The target is an MGMT family protein from Pseudomonadota, or possibly one domain of it.

Target sequence: MKSVEAKPKAEHAAILRAIAAIPPGCVASYGEIAARAGLPKRARLVGRVLGETPAGVAPWYRVLRSDGRIAFPPGSREFREQVRRLAAEGVLVRNGRVDLAAHGWERNLDDLLWGPPPPAKKAARGKRRPTGD

The starting design is a minibinder of 63 residues: SNMSEREELEFKLMMIKGFLYHVNAIKNGEAKAENEPYDGGITPEDDIAEWEKKKAAVLKKLQ

Backbone model:
Amino acid sequence: MKSVEAKPKAEHAAILRAIAAIPPGCVASYGEIAARAGLPKRARLVGRVLGETPAGVAPWYRVLRSDGRIAFPPGSREFREQVRRLAAEGVLVRNGRVDLAAHGWERNLDDLLWGPPPPAKKAARGKRRPTGD
Amino acid sequence: SNMSEREELEFKLMMIKGFLYHVNAIKNGEAKAENEPYDGGITPEDDIAEWEKKKAAVLKKLQ
């Protein structure tokens, strides 16, 4: 039975599990992580959980704002570190932003829940992304 | 993880800075609070004050 009164530890753990589940080469927004953790109205809690997360526990660098922007000042040491980690996984950052359509975890989840089946864009092209690895 | 205490503090400082940058962007209208907007009972300024205190505490330990 799902608890109506989820404890803070359970909420933090659910969010950490959702962050940990972001595959390499993918990114997710605070709101998407909250929704996948079963806490769709707790996007701010995701930020708090990240701020309290010990090193090495979760792939923090795969978490972005909903507009695809990195949540560090451009040009800062922290911004460059996130860009570097994302680049190592083939995720390009342009003007402080990642193309969520190209690198979204399951960006089609919203389409599956609220809209028609995803278009056969990938199947219509029948090939990988046009960039060489 | 096999990080030193200093490395853990530097990581914590980084994550606090990210939180503060994001909340400041929301306060300034440069970002959205997504599905959890700030209401009149809790403001971006409240979160900033709390997390600036956390930042100061970490910086003191790094001295």
């Amino acid at each position: 039975m799902k608890s109506v009164e989820a404890k803070p530890k359970a909420e933090h753990a659910a969010i950490l599990r959702a962050i940990a589940a972001i595959p390499p080469g993918c990114v997710a927004s605070y709101g998407e992580i909250a929704a996948r953790a079963g806490l769709p109205k707790r996007a701010r809690l995701v930020g708090r959980v990240l701020g309290e997360t010990p090193a090495g526990v979760a792939p923090w660098y795969r978490v972005l704002r909903s507009d695809g922007r990195i949540a560090f000042p451009p040009g800062s040491r922290e911004f460059r570190e996130q860009v570097r980690r994302l680049a190592a996984e083939g995720v390009l950052v342009r003007n402080g932003r990642v193309d969520l359509a190209a690198h979204g975890w399951e960006r089609n989840l919203d389409d599956l829940l609220w809209g028609p089946p995803p278009p056969a864009k990938k199947a219509a092209r029948g090939k990988r992304r046009p960039t060489g690895d | 993880s096999n990080m030193s205490e200093r490395e853990e503090l530097e990581f914590k400082l980084m994550m606090i800075k990210g939180f503060l940058y994001h909340v400041n962007a929301i306060k300034n209208g440069e970002a959205k609070a997504e599905n959890e907007p700030y209401d009149g009972g809790i403001t971006p300024e409240d979160d900033i004050a709390e997390w600036e205190k956390k930042k100061a505490a970490v910086l003191k330990k790094l001295q």

The target site combines a largely nonpolar stretch (L50, P54, A55, W60, A71, F72 and P73), bordered by E78 and Q82, with a basic region (K41, R42, R44, R48 and R65). The binder lays its first helix along the nonpolar stretch, while the following loop and second helix face the basic side. Every structure and binding effect described here is a computed prediction, with no measurement behind it. Each mutant is built on the working design, the best one so far, and compared with it.

What happens when G18, in the binder's first helix and only grazing target A71 and F72, is given a long side chain by G18K? The edit is predicted to be advantageous and enters the working design. The lysine lies against target L50, A71 and F72 and hydrogen-bonds to Q82. Its carbon chain probably fills space that glycine left empty, while its amine finds a polar partner.

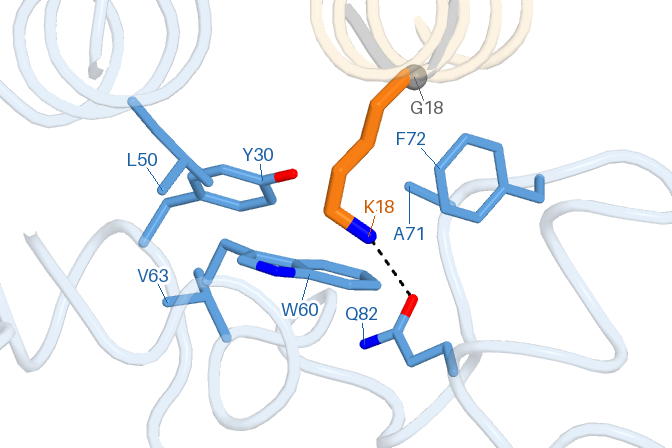
G18K near target L50, A71, F72 and Q82, with the old side chain gray, the new one orange and target residues blue. Here and below, any dashes link polar atoms that lie close in one sampled model; the text counts only contacts that most of the models share.

Next door, binder K17 forms a salt bridge with target E78, so what does reversing its charge with K17E do? The modelled interaction is about unchanged, and lysine stays. Although the glutamate sits near the like charge of E78, this pairing seems to count for little, perhaps because water screens it.

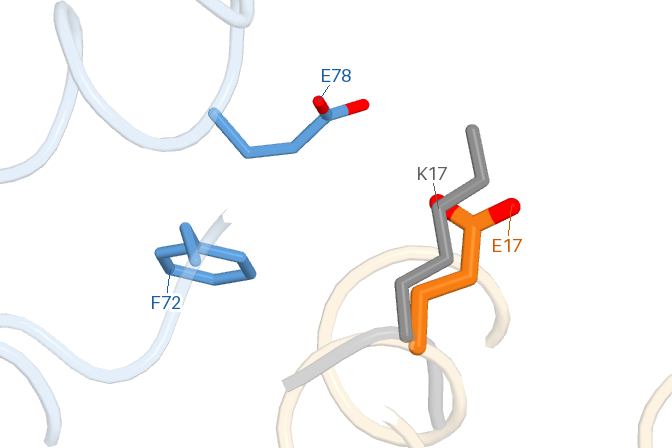
K17E with target F72 and E78.

In the second helix, binder E50 makes a salt bridge with target R48. How does E50L fare? The modelled interaction gets stronger, and the edit joins G18K in the working design. Leucine has no lasting contact with the target, but binder V23 and I26 now meet target R44, D39 meets R42, and E34 gives up its contacts with S29 and Y30. The benefit may be indirect, through a resettling of the binder against the arginines.

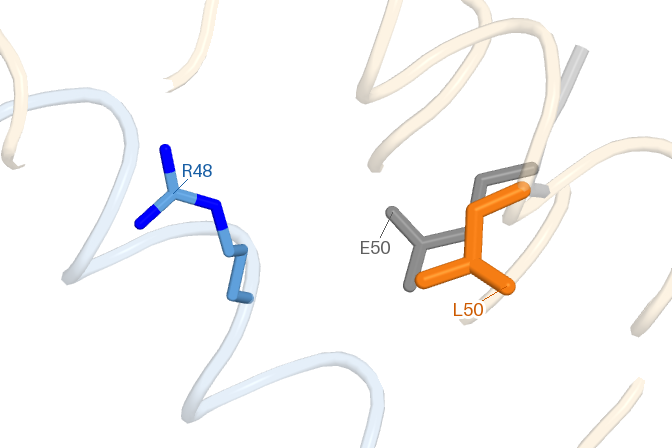
E50L with target R48.

Binder I42, in the loop, touches target R48 and bonds to R44 through its backbone. What follows from I42Y? The edit is predicted to be tolerated, without a gain that would carry it forward. Tyrosine keeps no consistent target contact, which suggests that these isoleucine contacts are dispensable.

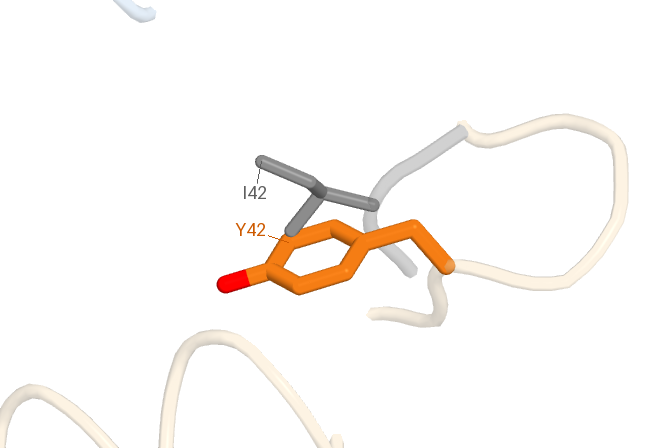
I42Y, with the old binder laid onto the new pose and no target residue close enough to be drawn.

What about P37Y, at a binder loop proline that only brushes target R44? This mutant is predicted to bind more weakly and is set aside. Tyrosine reaches target A43 and R44, but neighboring binder E36 loses its backbone hydrogen bond to R44. Proline's rigidity may shape the loop in a way that added contact cannot replace.

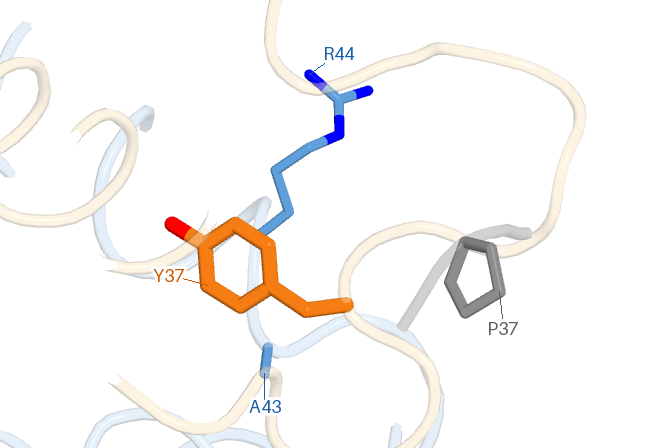
P37Y with target A43 and R44, the old binder laid onto the new pose.

Binder D47, in the second helix, forms salt bridges with target R44 and R48. What is the effect of D47Y? It is predicted to be severely damaging, and aspartate stays. No reliable bound arrangement emerges, so new contacts cannot be described. Loss of the negative charge, the bulk of the ring, or both could be responsible.

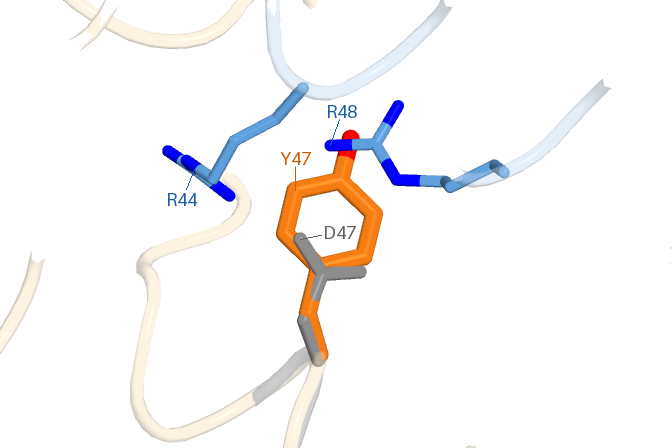
D47Y with target R44 and R48, the mutant laid onto the earlier design's pose.

How does the interface respond to A31L, which enlarges a binder loop residue in faint contact with target R65? Predicted binding stays about level, and alanine remains. Leucine rests against target R65 and D67, while binder E30 loses its backbone bond to R65. There appears to be room here, but little reward for a greasy group among charged ones.

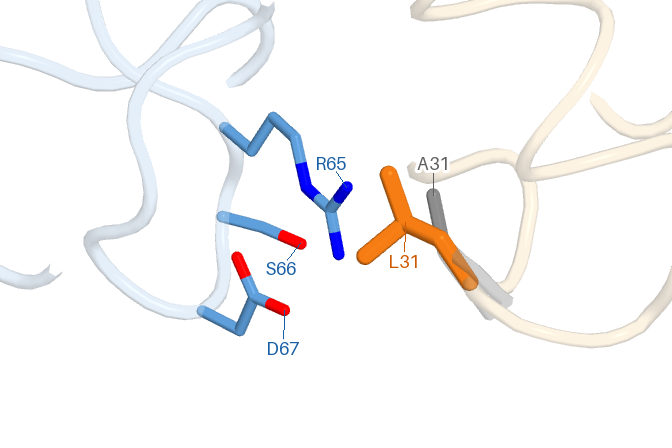
A31L with target R65, S66 and D67.

Binder E36 touches target K41 and bonds to R44 through its backbone. What comes of shortening it with E36D? The edit is predicted to be tolerated, and the working design stays as it is. Aspartate lies along target K41 to R44, hydrogen-bonds to the backbone of A43 and R44, and forms a salt bridge with R44. Binder D39 meanwhile loses contact with target R42, so the loop may simply be trading one grip for another.

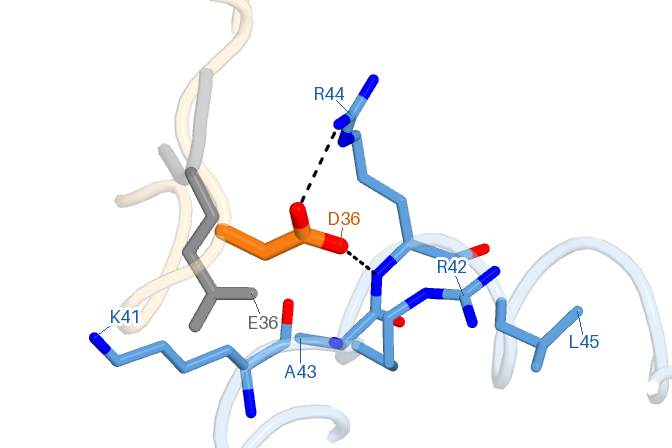
E36D with target K41, R42, A43, R44 and L45.

Back in the first helix, binder Y21 lies against target A71, F72 and P73. What does Y21V do? The modelled interaction gets much weaker, so tyrosine is retained. Valine touches the same residues, but probably covers them less fully than a broad ring. Its branching close to the backbone also suits a helix poorly.

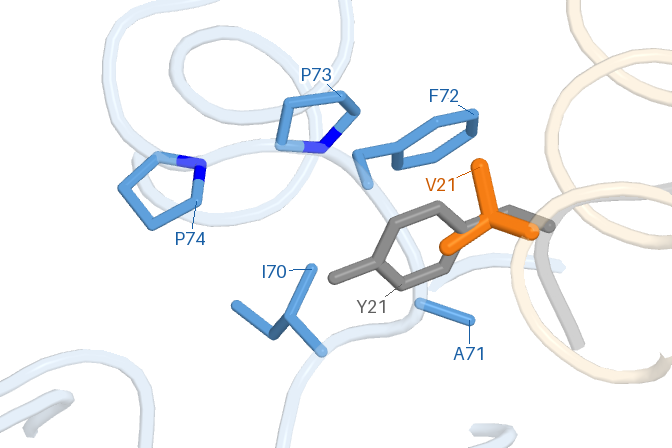
Y21V with the target loop from I70 to P74.

Binder F19 rests on target G47 and R48. What if F19E puts an acid there? The edit is predicted to be damaging and is dropped. Glutamate keeps the contact with G47 but forms no salt bridge with R48. It may pay for being partly shielded from water without finding a partner for its charge.

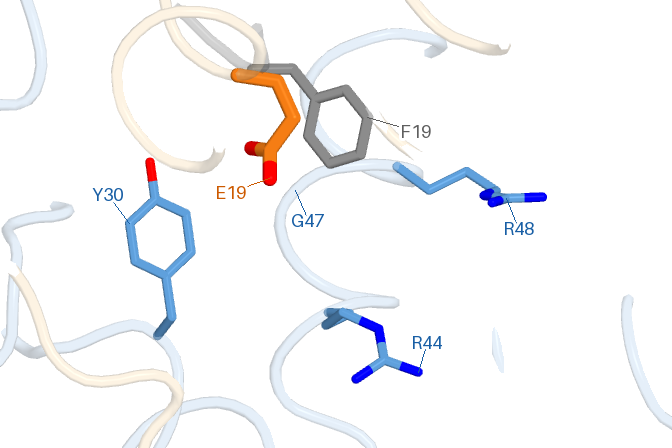
F19E with target Y30, R44, G47 and R48.

Binder K18 now touches target A71 and F72 and hydrogen-bonds to Q82. How does K18D compare? Predicted binding falls sharply, leaving lysine in place, and the mutant has no trustworthy docked structure. Aspartate is probably too short to reach Q82 and would hold a negative charge against a nonpolar surface.

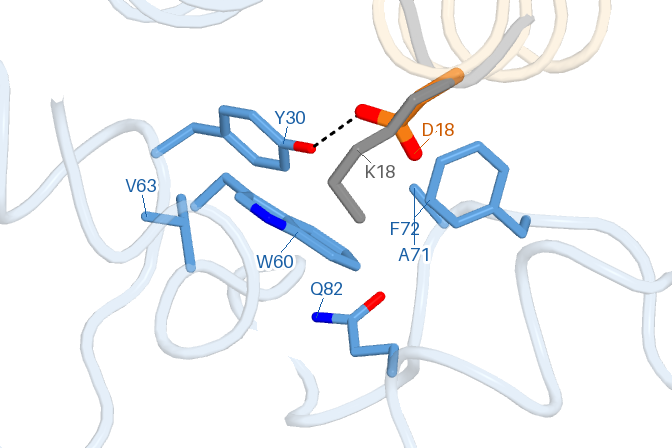
K18D with target W60, V63, A71, F72 and Q82.

What happens when D47S puts a small polar residue in place of the binder aspartate that pairs with target R44 and R48? This edit is predicted to be highly damaging and is discarded. Again the complex cannot be modelled with confidence. Since small serine and large tyrosine both fare badly, the missing charge is a likelier cause than crowding.

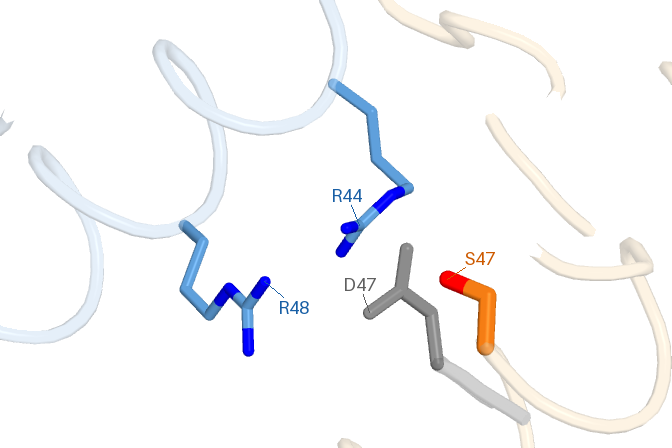
D47S with target R44 and R48.

Binder M15 nestles against target L50, G51 and W60. What is the result of M15L, a swap between nonpolar residues of similar size? The modelled interaction becomes far weaker, so methionine stays. Leucine has the same partners, and the contacts alone do not explain the drop. A flexible, unbranched chain may fit this spot better than a forked one.

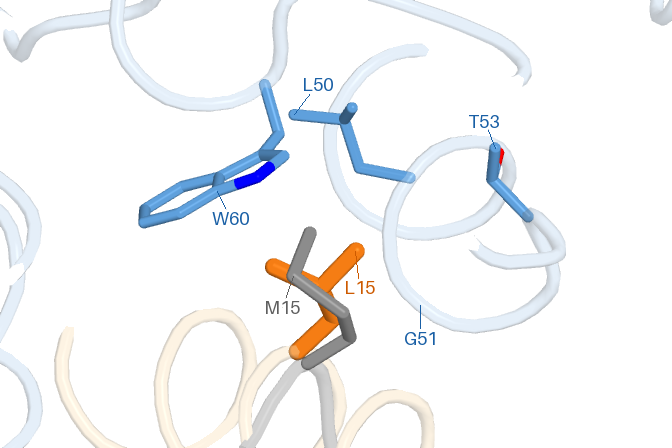
M15L with target L50, G51, T53 and W60.

What does K18M do to the binder position that lies on target A71 and F72 and bonds to Q82? A large loss of binding is predicted, and the edit is rejected. Methionine still meets A71 and F72 and adds target V63, but the bond to Q82 is gone. Together with the glycine and aspartate results, this suggests that lysine's value depends on its positive, hydrogen-bonding tip, with length alone being insufficient.

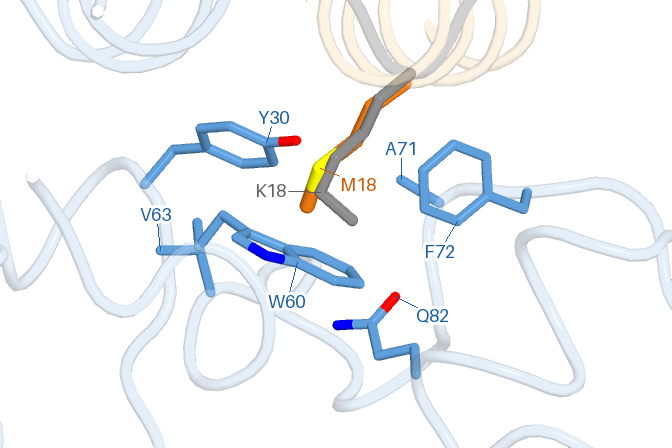
K18M with target V63, A71, F72 and Q82.

In the loop, binder E34 touches target A43 and R65 and hydrogen-bonds to both the side chain and backbone of S66. How does E34I turn out? It is predicted to be very damaging, and glutamate is kept. Isoleucine cannot make those side-chain bonds and has no persistent target contact, so the loop probably loses an anchor.

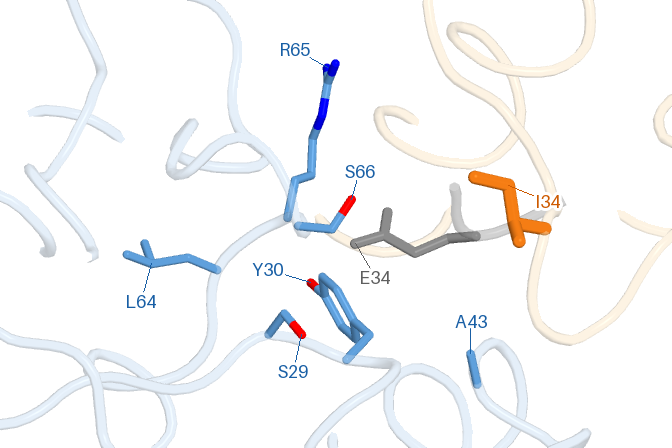
E34I with target S29, Y30, A43, R65 and S66.

What if F19N replaces the binder ring on target G47 and R48 with a neutral amide? The edit is predicted to be tolerated, though not enough of a gain to be adopted. Like glutamate, asparagine touches only G47. The ring thus seems dispensable, and the earlier penalty more likely comes from glutamate's charge or length.

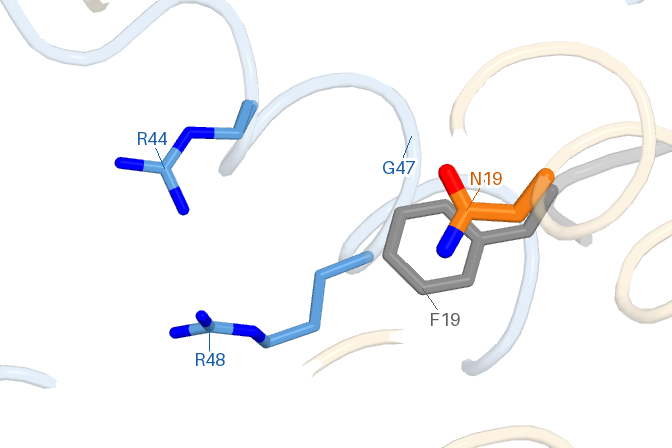
F19N with target R44, G47 and R48.

Binder F11, early in the first helix, covers target P54, A55 and W60. What does F11M bring? The modelled interaction gets weaker, and phenylalanine stays. Methionine holds on to A55 alone, probably leaving the nonpolar surface of P54 and W60 less well covered.

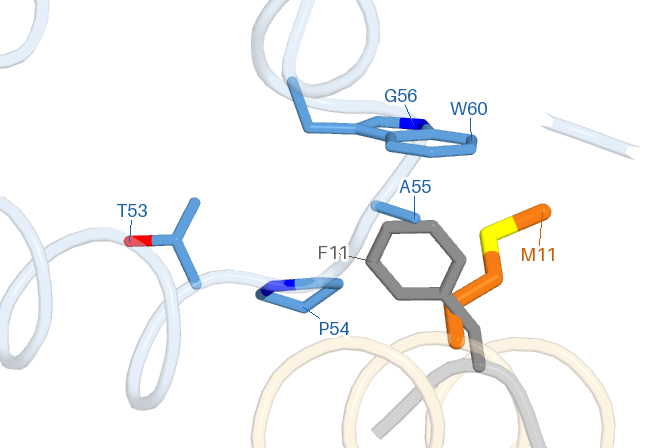
F11M with target P54, A55 and W60.

And how does F11L fare in place of that same binder ring on target P54, A55 and W60? Predicted binding hardly changes, and the working design keeps F11. Leucine lets go of P54 but touches both A55 and W60. The contrast with methionine points to W60 as the contact worth preserving.

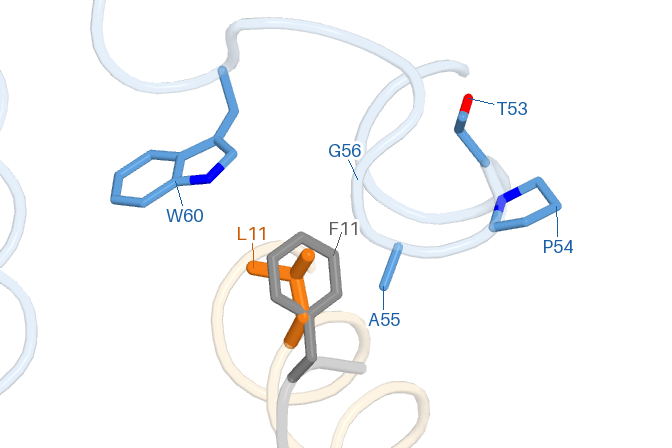
F11L with target P54, A55 and W60.

The best design overall carries G18K and E50L. It is predicted to bind far more strongly than the starting design, and its interface is modelled with confidence.

Final sequence: SNMSEREELEFKLMMIKKFLYHVNAIKNGEAKAENEPYDGGITPEDDIALWEKKKAAVLKKLQ

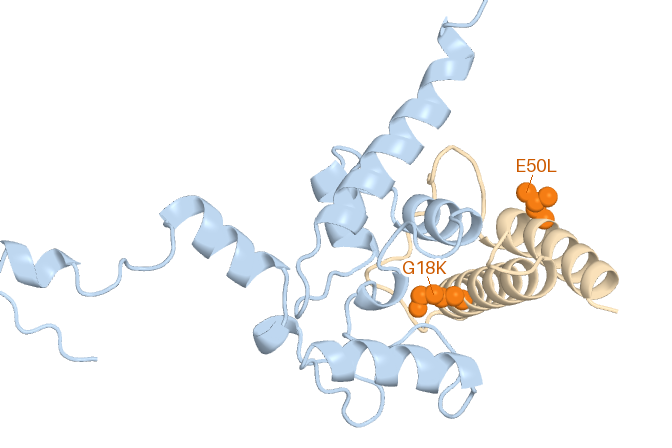
The whole final complex, with the target pale blue, the binder pale orange and the side chains that differ from the start as orange spheres.

For this target, the predictions favor a first helix that closely fits the nonpolar stretch: phenylalanine or leucine at binder position 11 to reach target W60, methionine at 15 against L50, G51 and W60, and tyrosine's broad ring at 21 over A71 to P73. Position 18 does best with lysine, which crosses this surface to bond with target Q82. On the basic side, they favor acids in particular places, with binder D47 between target R44 and R48 and binder E34 bonded to target S66, along with proline at binder position 37. Charge pairing is not rewarded everywhere, since binder position 50 does better with leucine and 17 accepts either charge. Positions 31, 36 and 42 allow the changes tried, and 19 accepts asparagine. The predictions argue against an acid at 18 or 19, methionine at 11 or 18, leucine at 15, valine at 21, tyrosine at 37, and removing the acid at 34 or 47.